The target is a MarR family transcriptional regulator from Burkholderiales.

Target sequence: MCICTQYTFLMTIPIAQVCNCFAARQAARFITQLYERHLSKAGITGSQYTILAVIQSRPGIAMAELAHELVMDRTSLVRALKPLLSNGYVTAAPGPNAGRKMALSLSSSGLEKFREAGPHWQAAQREWELMVGSERAKALREELIAVTRM

Starting binder sequence: NERRRREWRRLFREQFYDFLMTIAEAGADGDDDNEEDDRFFRRHFRRFERTIRRLGRQYLDDEDERRRVIREQYTDQ

Co-folded model of the target and the binder:
Amino acid sequence: MCICTQYTFLMTIPIAQVCNCFAARQAARFITQLYERHLSKAGITGSQYTILAVIQSRPGIAMAELAHELVMDRTSLVRALKPLLSNGYVTAAPGPNAGRKMALSLSSSGLEKFREAGPHWQAAQREWELMVGSERAKALREELIAVTRM
Amino acid sequence: NERRRREWRRLFREQFYDFLMTIAEAGADGDDDNEEDDRFFRRHFRRFERTIRRLGRQYLDDEDERRRVIREQYTDQ
């Protein structure tokens, strides 16, 4: 009789089946690659599309608020903004009454890029939903969002 | 000329990025009531603005154009 069978049971289970971090990282890598195949046709990354989309929906959003929406710290957000600022897609100005808040908005060229990317984003959305099923995709998305807002 | 305006816009964006990073690293972009952070933010924002106005005199034709182009970078107007 081998008592070590009980102790080695967890050692033989694939790490993706028990490690939440590993499972999340694998899923993120997979879906990121899927979206990149589509969005590269518009010359931007999936992360950049998300940044443009949030700013477009909330013109004048403060940097701290945008960082919160994206689940990023402030310096990581500023680094992600660098190419968008360099290309002139995003503009920022001091808010009229905010003191230390910088209000972000899309420039006219940023809005054009966002509109160019939209159909490619929709193609990625359709491919993902076809792969996993529309209702399951919605449920997965909602659960993932919920854990980042706890 | 158009080439000089493009170069000025490039420099503006680089300086603005540096300013944003400075504020983010110091944590001075918060909405709390903190006079030290307020002074830090204003000091670096004024420094950024002085730099941009100095570059504007080098790259842009006249004072009215400089004011308009700078305002456009904030408002996309």
């Amino acid at each position: 009789m081998c008592i070590c069978t009980q102790y080695t049971f967890l050692m033989t289970i694939p790490i993706a089946q028990v490690c939440n971090c590993f499972a999340a990282r694998q899923a993120a890598r997979f879906i990121t690659q899927l979206y990149e195949r589509h969005l590269s046709k518009a010359g931007i990354t999936g992360s950049q599309y998300t940044i443009l989309a949030v700013i477009q929906s909330r013109p004048g959003i403060a940097m701290a608020e945008l960082a919160h929406e994206l689940v990023m710290d402030r310096t990581s957000l500023v680094r992600a903004l660098k190419p968008l600022l360099s290309n002139g897609y995003v503009t920022a100005a001091p808010g009229p009454n905010a003191g230390r808040k910088m209000a972000l908005s899309l420039s006219s060229s940023g809005l054009e890029k966002f509109r160019e990317a939209g159909p490619h984003w929709q193609a990625a959305q359709r491919e993902w939903e076809l792969m996993v099923g529309s209702e399951r995709a919605k449920a997965l998305r909602e659960e993932l969002i919920a854990v980042t807002r706890m | 000329n158009e080439r000089r305006r493009r170069e000025w816009r490039r420099l503006f964006r680089e300086q603005f990025y540096d300013f944003l990073m400075t504020i983010a690293e110091a944590g001075a972009d918060g909405d709390d009531d903190n006079e030290e952070d307020d002074r830090f933010f204003r000091r670096h924002f004024r420094r950024f603005e002085r730099t941009i106005r100095r570059l504007g005199r080098q790259y842009l034709d006249d004072e009215d154009e400089r004011r308009r182009v700078i305002r456009e970078q904030y408002t996309d107007q």

All structures and binding outcomes here come from computation rather than experiment.

## Mutant 1: position 76

The complex formed by the target and the binder bearing D to G at position 76 is likely tighter than with the starting design. D76, in the binder's tail, rests against target S107 and hydrogen-bonds to the backbone of S108. G76 bonds to S108 backbone to backbone, an approach that glycine's flexibility may ease. This mutant becomes the working design.

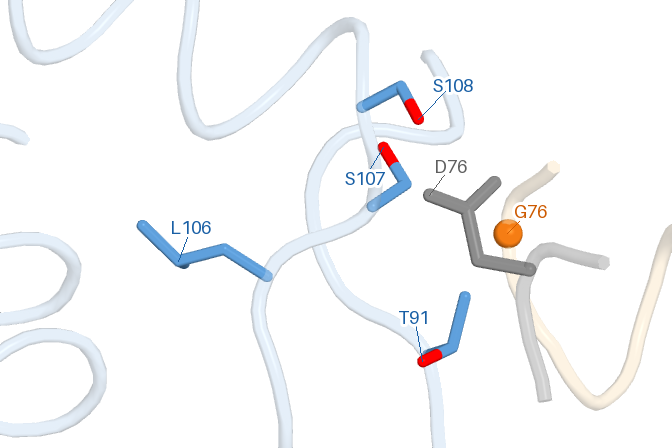
D to G at position 76, with the old side chain gray, the new residue orange, and target T91, L106, S107 and S108 blue. Here and below, any dashes link polar atoms that lie close in one sampled model; the text goes by what most predictions agree on, which may be fewer bonds.

## Mutant 2: position 17

With Y to W at position 17 in place, the binder is predicted to fall far short of the working design. In helix 1, W17 keeps tyrosine's contacts with target V78 and K82 and adds L85. However, binder F16 loses L85, and G76 loses its backbone bond to target S108. The larger ring may crowd its neighbours, and Y17 stays.

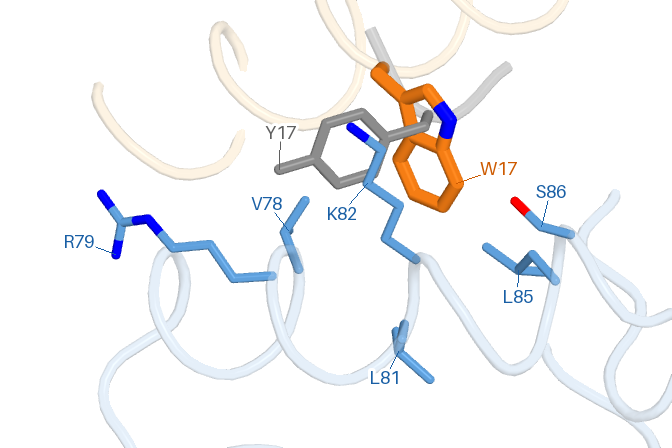
Y to W at position 17, with target V78, R79, L81, K82, L85 and S86.

## Mutant 3: position 25

The short version for E to D at position 25: likely worse binding than the working design. Either acid at this helix 1 position only grazes target T75, and binder Y74 gains contact with target P94. The contacts do not explain the decline. E25 stays.

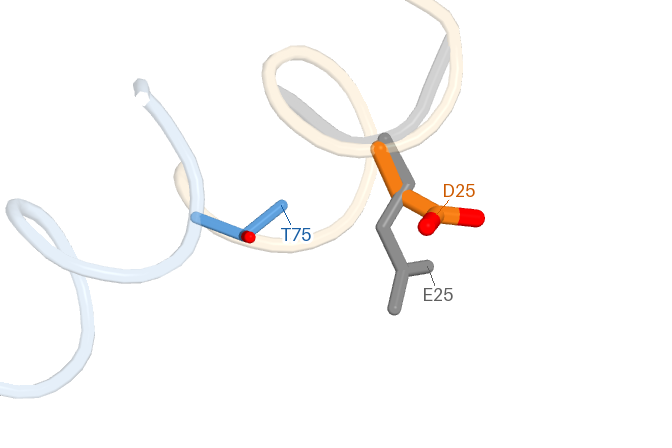
E to D at position 25, beside target T75.

## Mutant 4: position 74

As long as Y to L at position 74 is included, the binder is expected to underperform the working design. Y74, in helix 3, lies against target A93, whereas leucine hardly reaches the T91 to A93 stretch. A flat ring probably covers this strand better than a shorter, branched side chain. Y74 is retained.

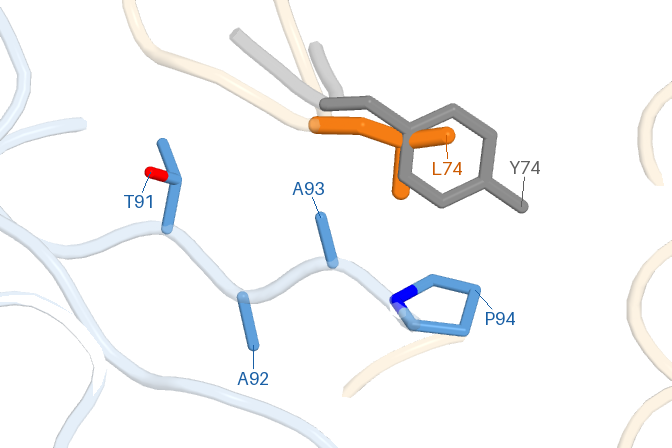
Y to L at position 74, with target T91, A92, A93 and P94.

## Mutant 5: position 28

The complex bearing A to E at position 28 is likely looser than with the working design. Alanine in this binder loop only brushes target R100. Glutamate hydrogen-bonds to the backbone of target T75 but sits near target D73, where like charges probably repel. Binder R13, F16 and D29 also lose interactions with target S86, L85 and R74, respectively. The swap is dropped.

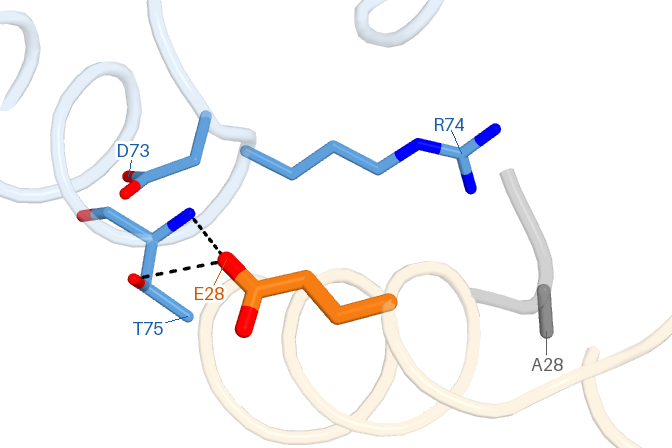
A to E at position 28, with the old binder overlaid on the new pose beside target D73, R74 and T75.

## Mutant 6: position 20

With L to A at position 20 in place, the modelled binder appears to underperform the working design. L20 reaches from helix 1 onto target V78 and M102, which alanine scarcely meets. Binder F16 also loses M102. New contacts from binder F19, I23 and G30 apparently cannot replace this hydrophobic packing, and L20 stays.

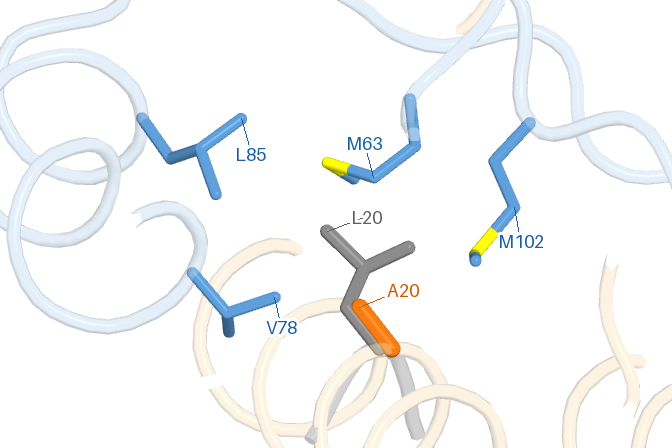
L to A at position 20, with target M63, V78, L85 and M102.

## Mutant 7: position 16

The short version for F to L at position 16: likely much better binding than the working design. F16, in helix 1, touches target L85, A92 and M102, while leucine keeps only A92. Elsewhere, binder G30 gains a backbone-to-backbone bond with target R100, and binder Y74 meets target P94. The smaller side chain may let the rest of the binder settle more closely. L16 joins G76 in the working design.

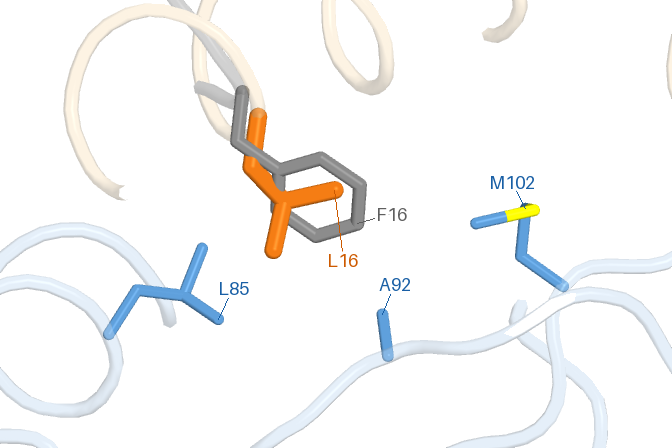
F to L at position 16, with target L85, A92 and M102.

## Mutant 8: position 37

With D to A at position 37 included, the binder is expected to track the working design closely. Both side chains lean from helix 2 onto target R100, suggesting that this contact needs no charge. Binder D29 additionally touches target M63, without evident benefit. D37 stays.

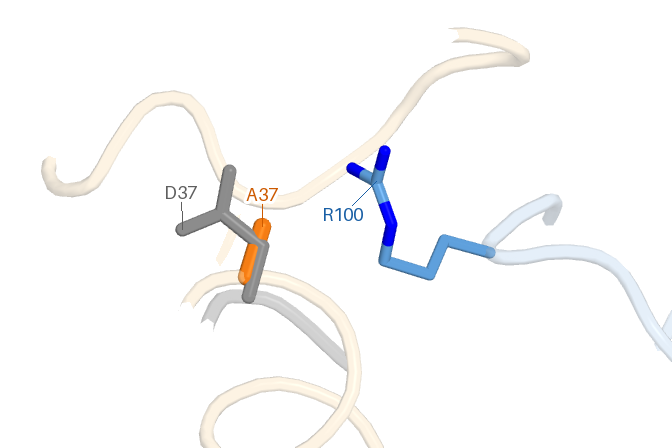
D to A at position 37, beside target R100.

## Mutant 9: position 16

The complex bearing L to W at position 16 is likely far looser than with the working design. Tryptophan keeps target A92, bonds to its backbone and reaches M102, but binder L20 loses target M63 and binder F45 loses M102. Leucine beats both aromatic residues here, which suggests that bulk props the interface apart. L16 is retained.

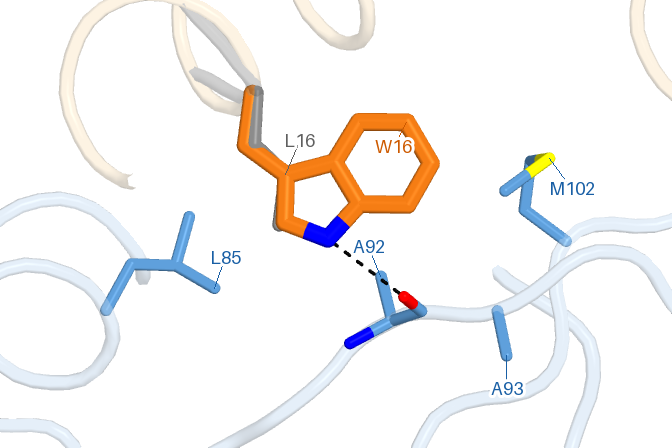
L to W at position 16, with target L85, A92, A93 and M102.

## Mutant 10: position 20

With L to F at position 20 in place, the binder is predicted to underperform the working design. Phenylalanine keeps target M63, V78 and M102 and adds L85, A92 and L104. Binder G30 still bonds to target R100, though no longer to its backbone. Since alanine also does worse, this hydrophobic patch seems to prefer an intermediate size. L20 stays.

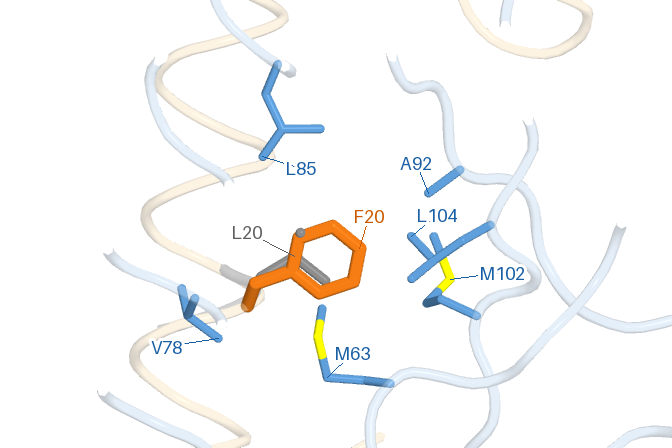
L to F at position 20, with target M63, V78, L85, A92, M102 and L104.

## Mutant 11: position 75

The short version for T to L at position 75: likely no change from the working design. Both residues sit in binder helix 3 and only skim target T91, so the added hydrophobic surface probably has little to cover. A new hydrogen bond from the backbone of binder Q73 to T91 brings no clear gain. The swap is not kept.

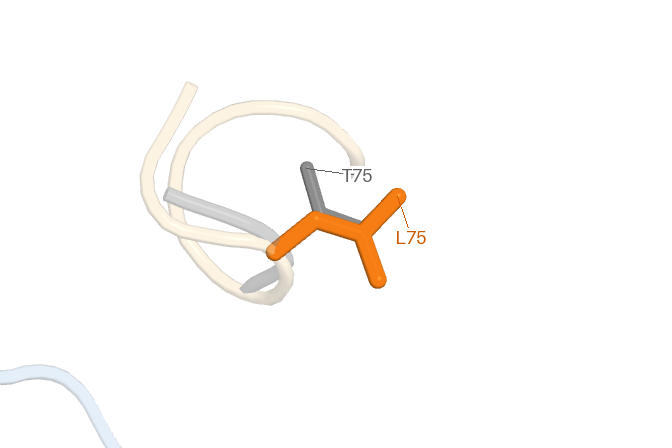
T to L at binder position 75, with no target residue near enough to draw.

## Mutant 12: position 41

With F to W at position 41 included, the binder is expected to stay level with the working design. Either ring extends from helix 2 onto target R100 and M102. Tryptophan bonds to the R100 backbone, while binder G30 trades its bond to that backbone for another to R100, and binder L20 loses target M63. Gains and losses may cancel. F41 stays.

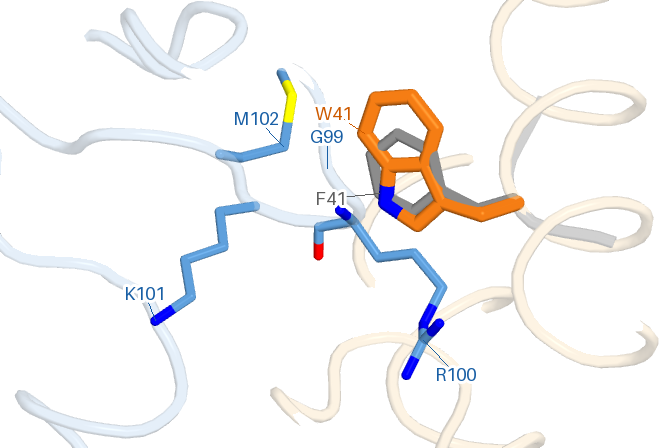
F to W at position 41, with target G99, R100, K101 and M102.

## Mutant 13: position 30

The complex bearing G to D at position 30 is likely about as tight as with the working design. Aspartate in this loop forms a salt bridge with target R74 and still bonds to R100 through its own backbone. Losing glycine's backbone-to-backbone pairing, along with binder L20's contact with target M63, may offset the new charge pair. G30 is retained.

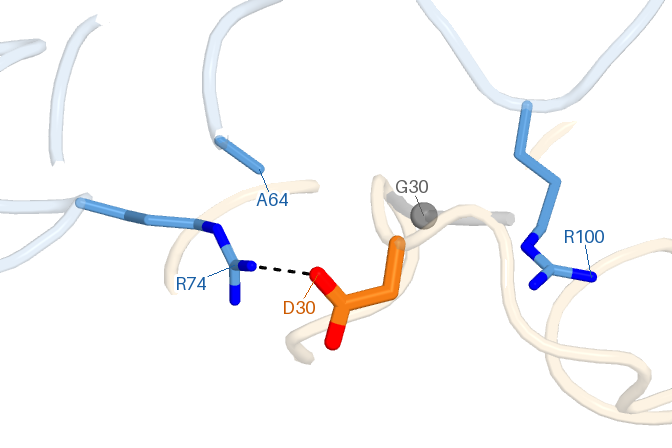
G to D at position 30, with target A64, R74 and R100.

## Mutant 14: position 17

With Y to R at position 17 in place, the modelled binder appears far weaker than the working design. Arginine touches target K82 and L85 and hydrogen-bonds to S86, but gives up tyrosine's contact with V78 and puts a positive charge beside K82. Together with the tryptophan result, this suggests a need for a neutral ring of moderate size. Y17 stays.

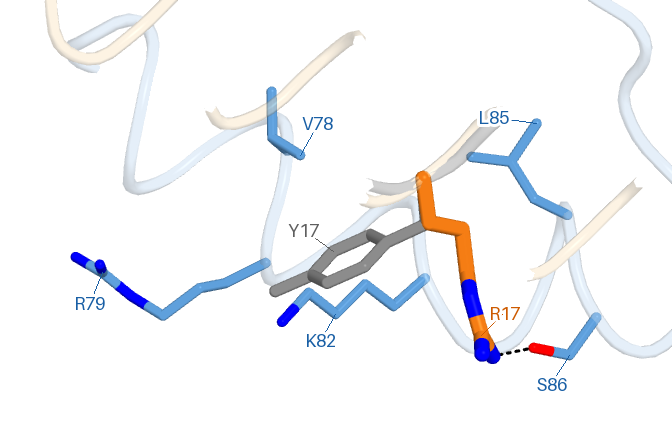
Y to R at position 17, with target V78, R79, K82, L85 and S86.

## Mutant 15: position 24

The short version for A to D at position 24: likely worse binding than the working design. A24, in helix 1, sits against target R74 and T75. Aspartate keeps both, bonds to T75 and reaches V78, but binder L20 and M21 lose target V78 and T75, respectively. Binder G30's backbone pairing with target R100 also goes. The space may be too snug for a larger, charged group, and A24 stays.

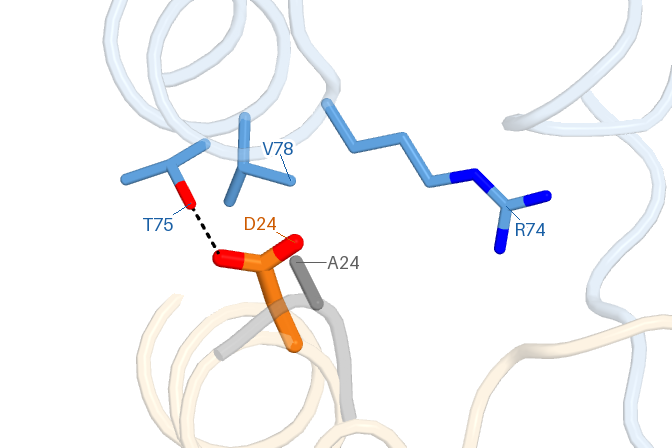
A to D at position 24, with target R74, T75 and V78.

## Mutant 16: position 8

As long as W to F at position 8 is included, the binder is expected to outbind the working design. Neither ring at this helix 1 position makes lasting contact with the target, so contacts do not explain the gain. An effect on the binder's own packing is possible. F8 joins L16 and G76 in the working design.

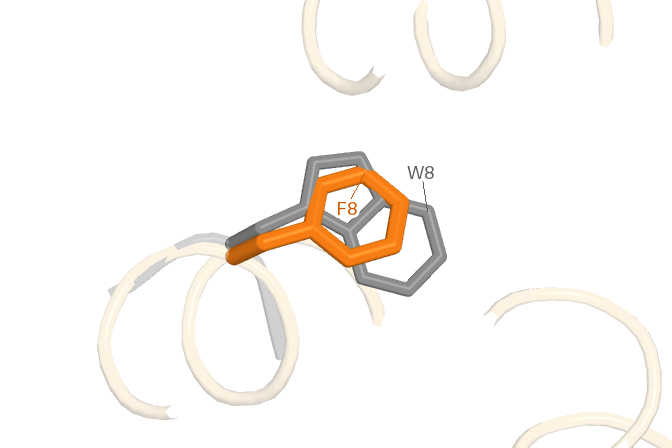
W to F at position 8, with no target residue near enough to draw.

## Mutant 17: position 13

The complex bearing R to K at position 13 is likely no tighter or looser than with the working design. In helix 1, lysine keeps target L85 and S86 but loses arginine's G88 contact and its bond to the S86 backbone. Binder Y17, M21 and G30 also shed contacts. A long, positive side chain of either kind may suffice. R13 stays.

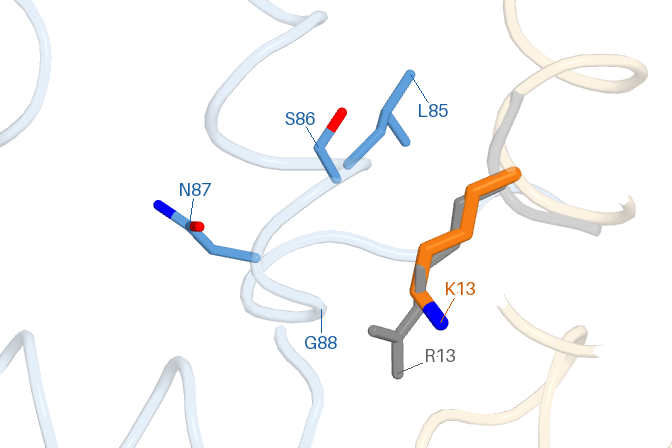
R to K at position 13, with target L85, S86, N87 and G88.

## Mutant 18: position 38

With D to N at position 38 in place, the binder is predicted to match the working design. This helix 2 residue still lies against target R100, with a hydrogen bond replacing the salt bridge. A neutral polar partner seems sufficient here. D38 is retained.

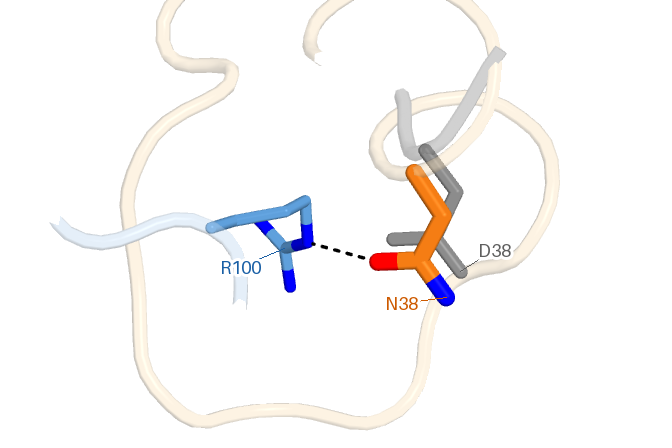
D to N at position 38, beside target R100.

## Mutant 19: position 45

The short version for F to Y at position 45: likely no change from the working design. Both rings reach from helix 2 to target P94 and M102, so the ring presumably does the work and the hydroxyl adds little. F45 stays.

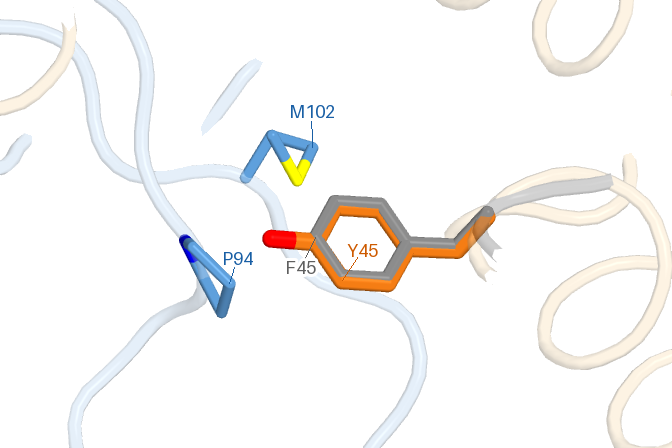
F to Y at position 45, with target P94 and M102.

## The best design and what the predictions favor

Mutant 16 is the best overall, with far better predicted binding than the start and a confidently modelled interface. It carries W to F at position 8, F to L at position 16 and D to G at position 76.

Final sequence: NERRRREFRRLFREQLYDFLMTIAEAGADGDDDNEEDDRFFRRHFRRFERTIRRLGRQYLDDEDERRRVIREQYTGQ

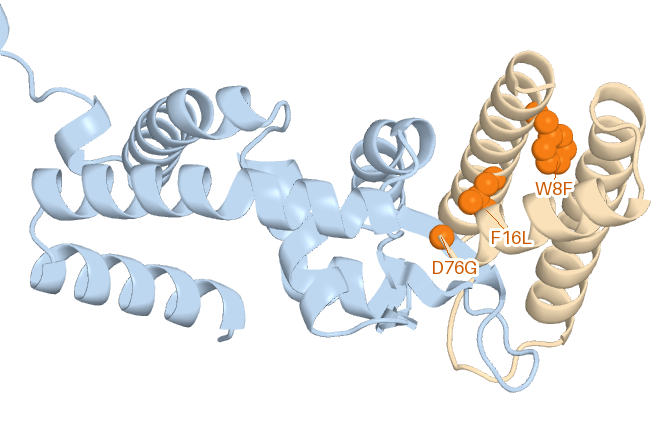
The final complex, with the target pale blue, the binder pale orange and side chains that differ from the start as orange spheres.

The predictions favor a first helix with closely sized side chains against target M63, V78, L85, A92 and M102. On the binder, that means leucine at 16 and 20, tyrosine at 17 and a small alanine at 24, beside target R74 and T75. They also favor tyrosine at 74 over target A93 and P94, glycine at 76 beside target S108, and phenylalanine at 8, away from the interface.

Binder D29, D31 and D32 pair with target R74, K101 and R100, respectively, though no swap tests them. There is latitude nearby: binder position 37 accepts alanine, 38 accepts asparagine, and 41 and 45 each accept another aromatic ring.

The predictions disfavor aromatic bulk at binder positions 16 and 20, tryptophan or arginine at 17, shorter side chains at 20, 25 and 74, and acids at 24 and 28. On this target, extra contacts from one side chain seem to matter less than leaving its neighbours well seated.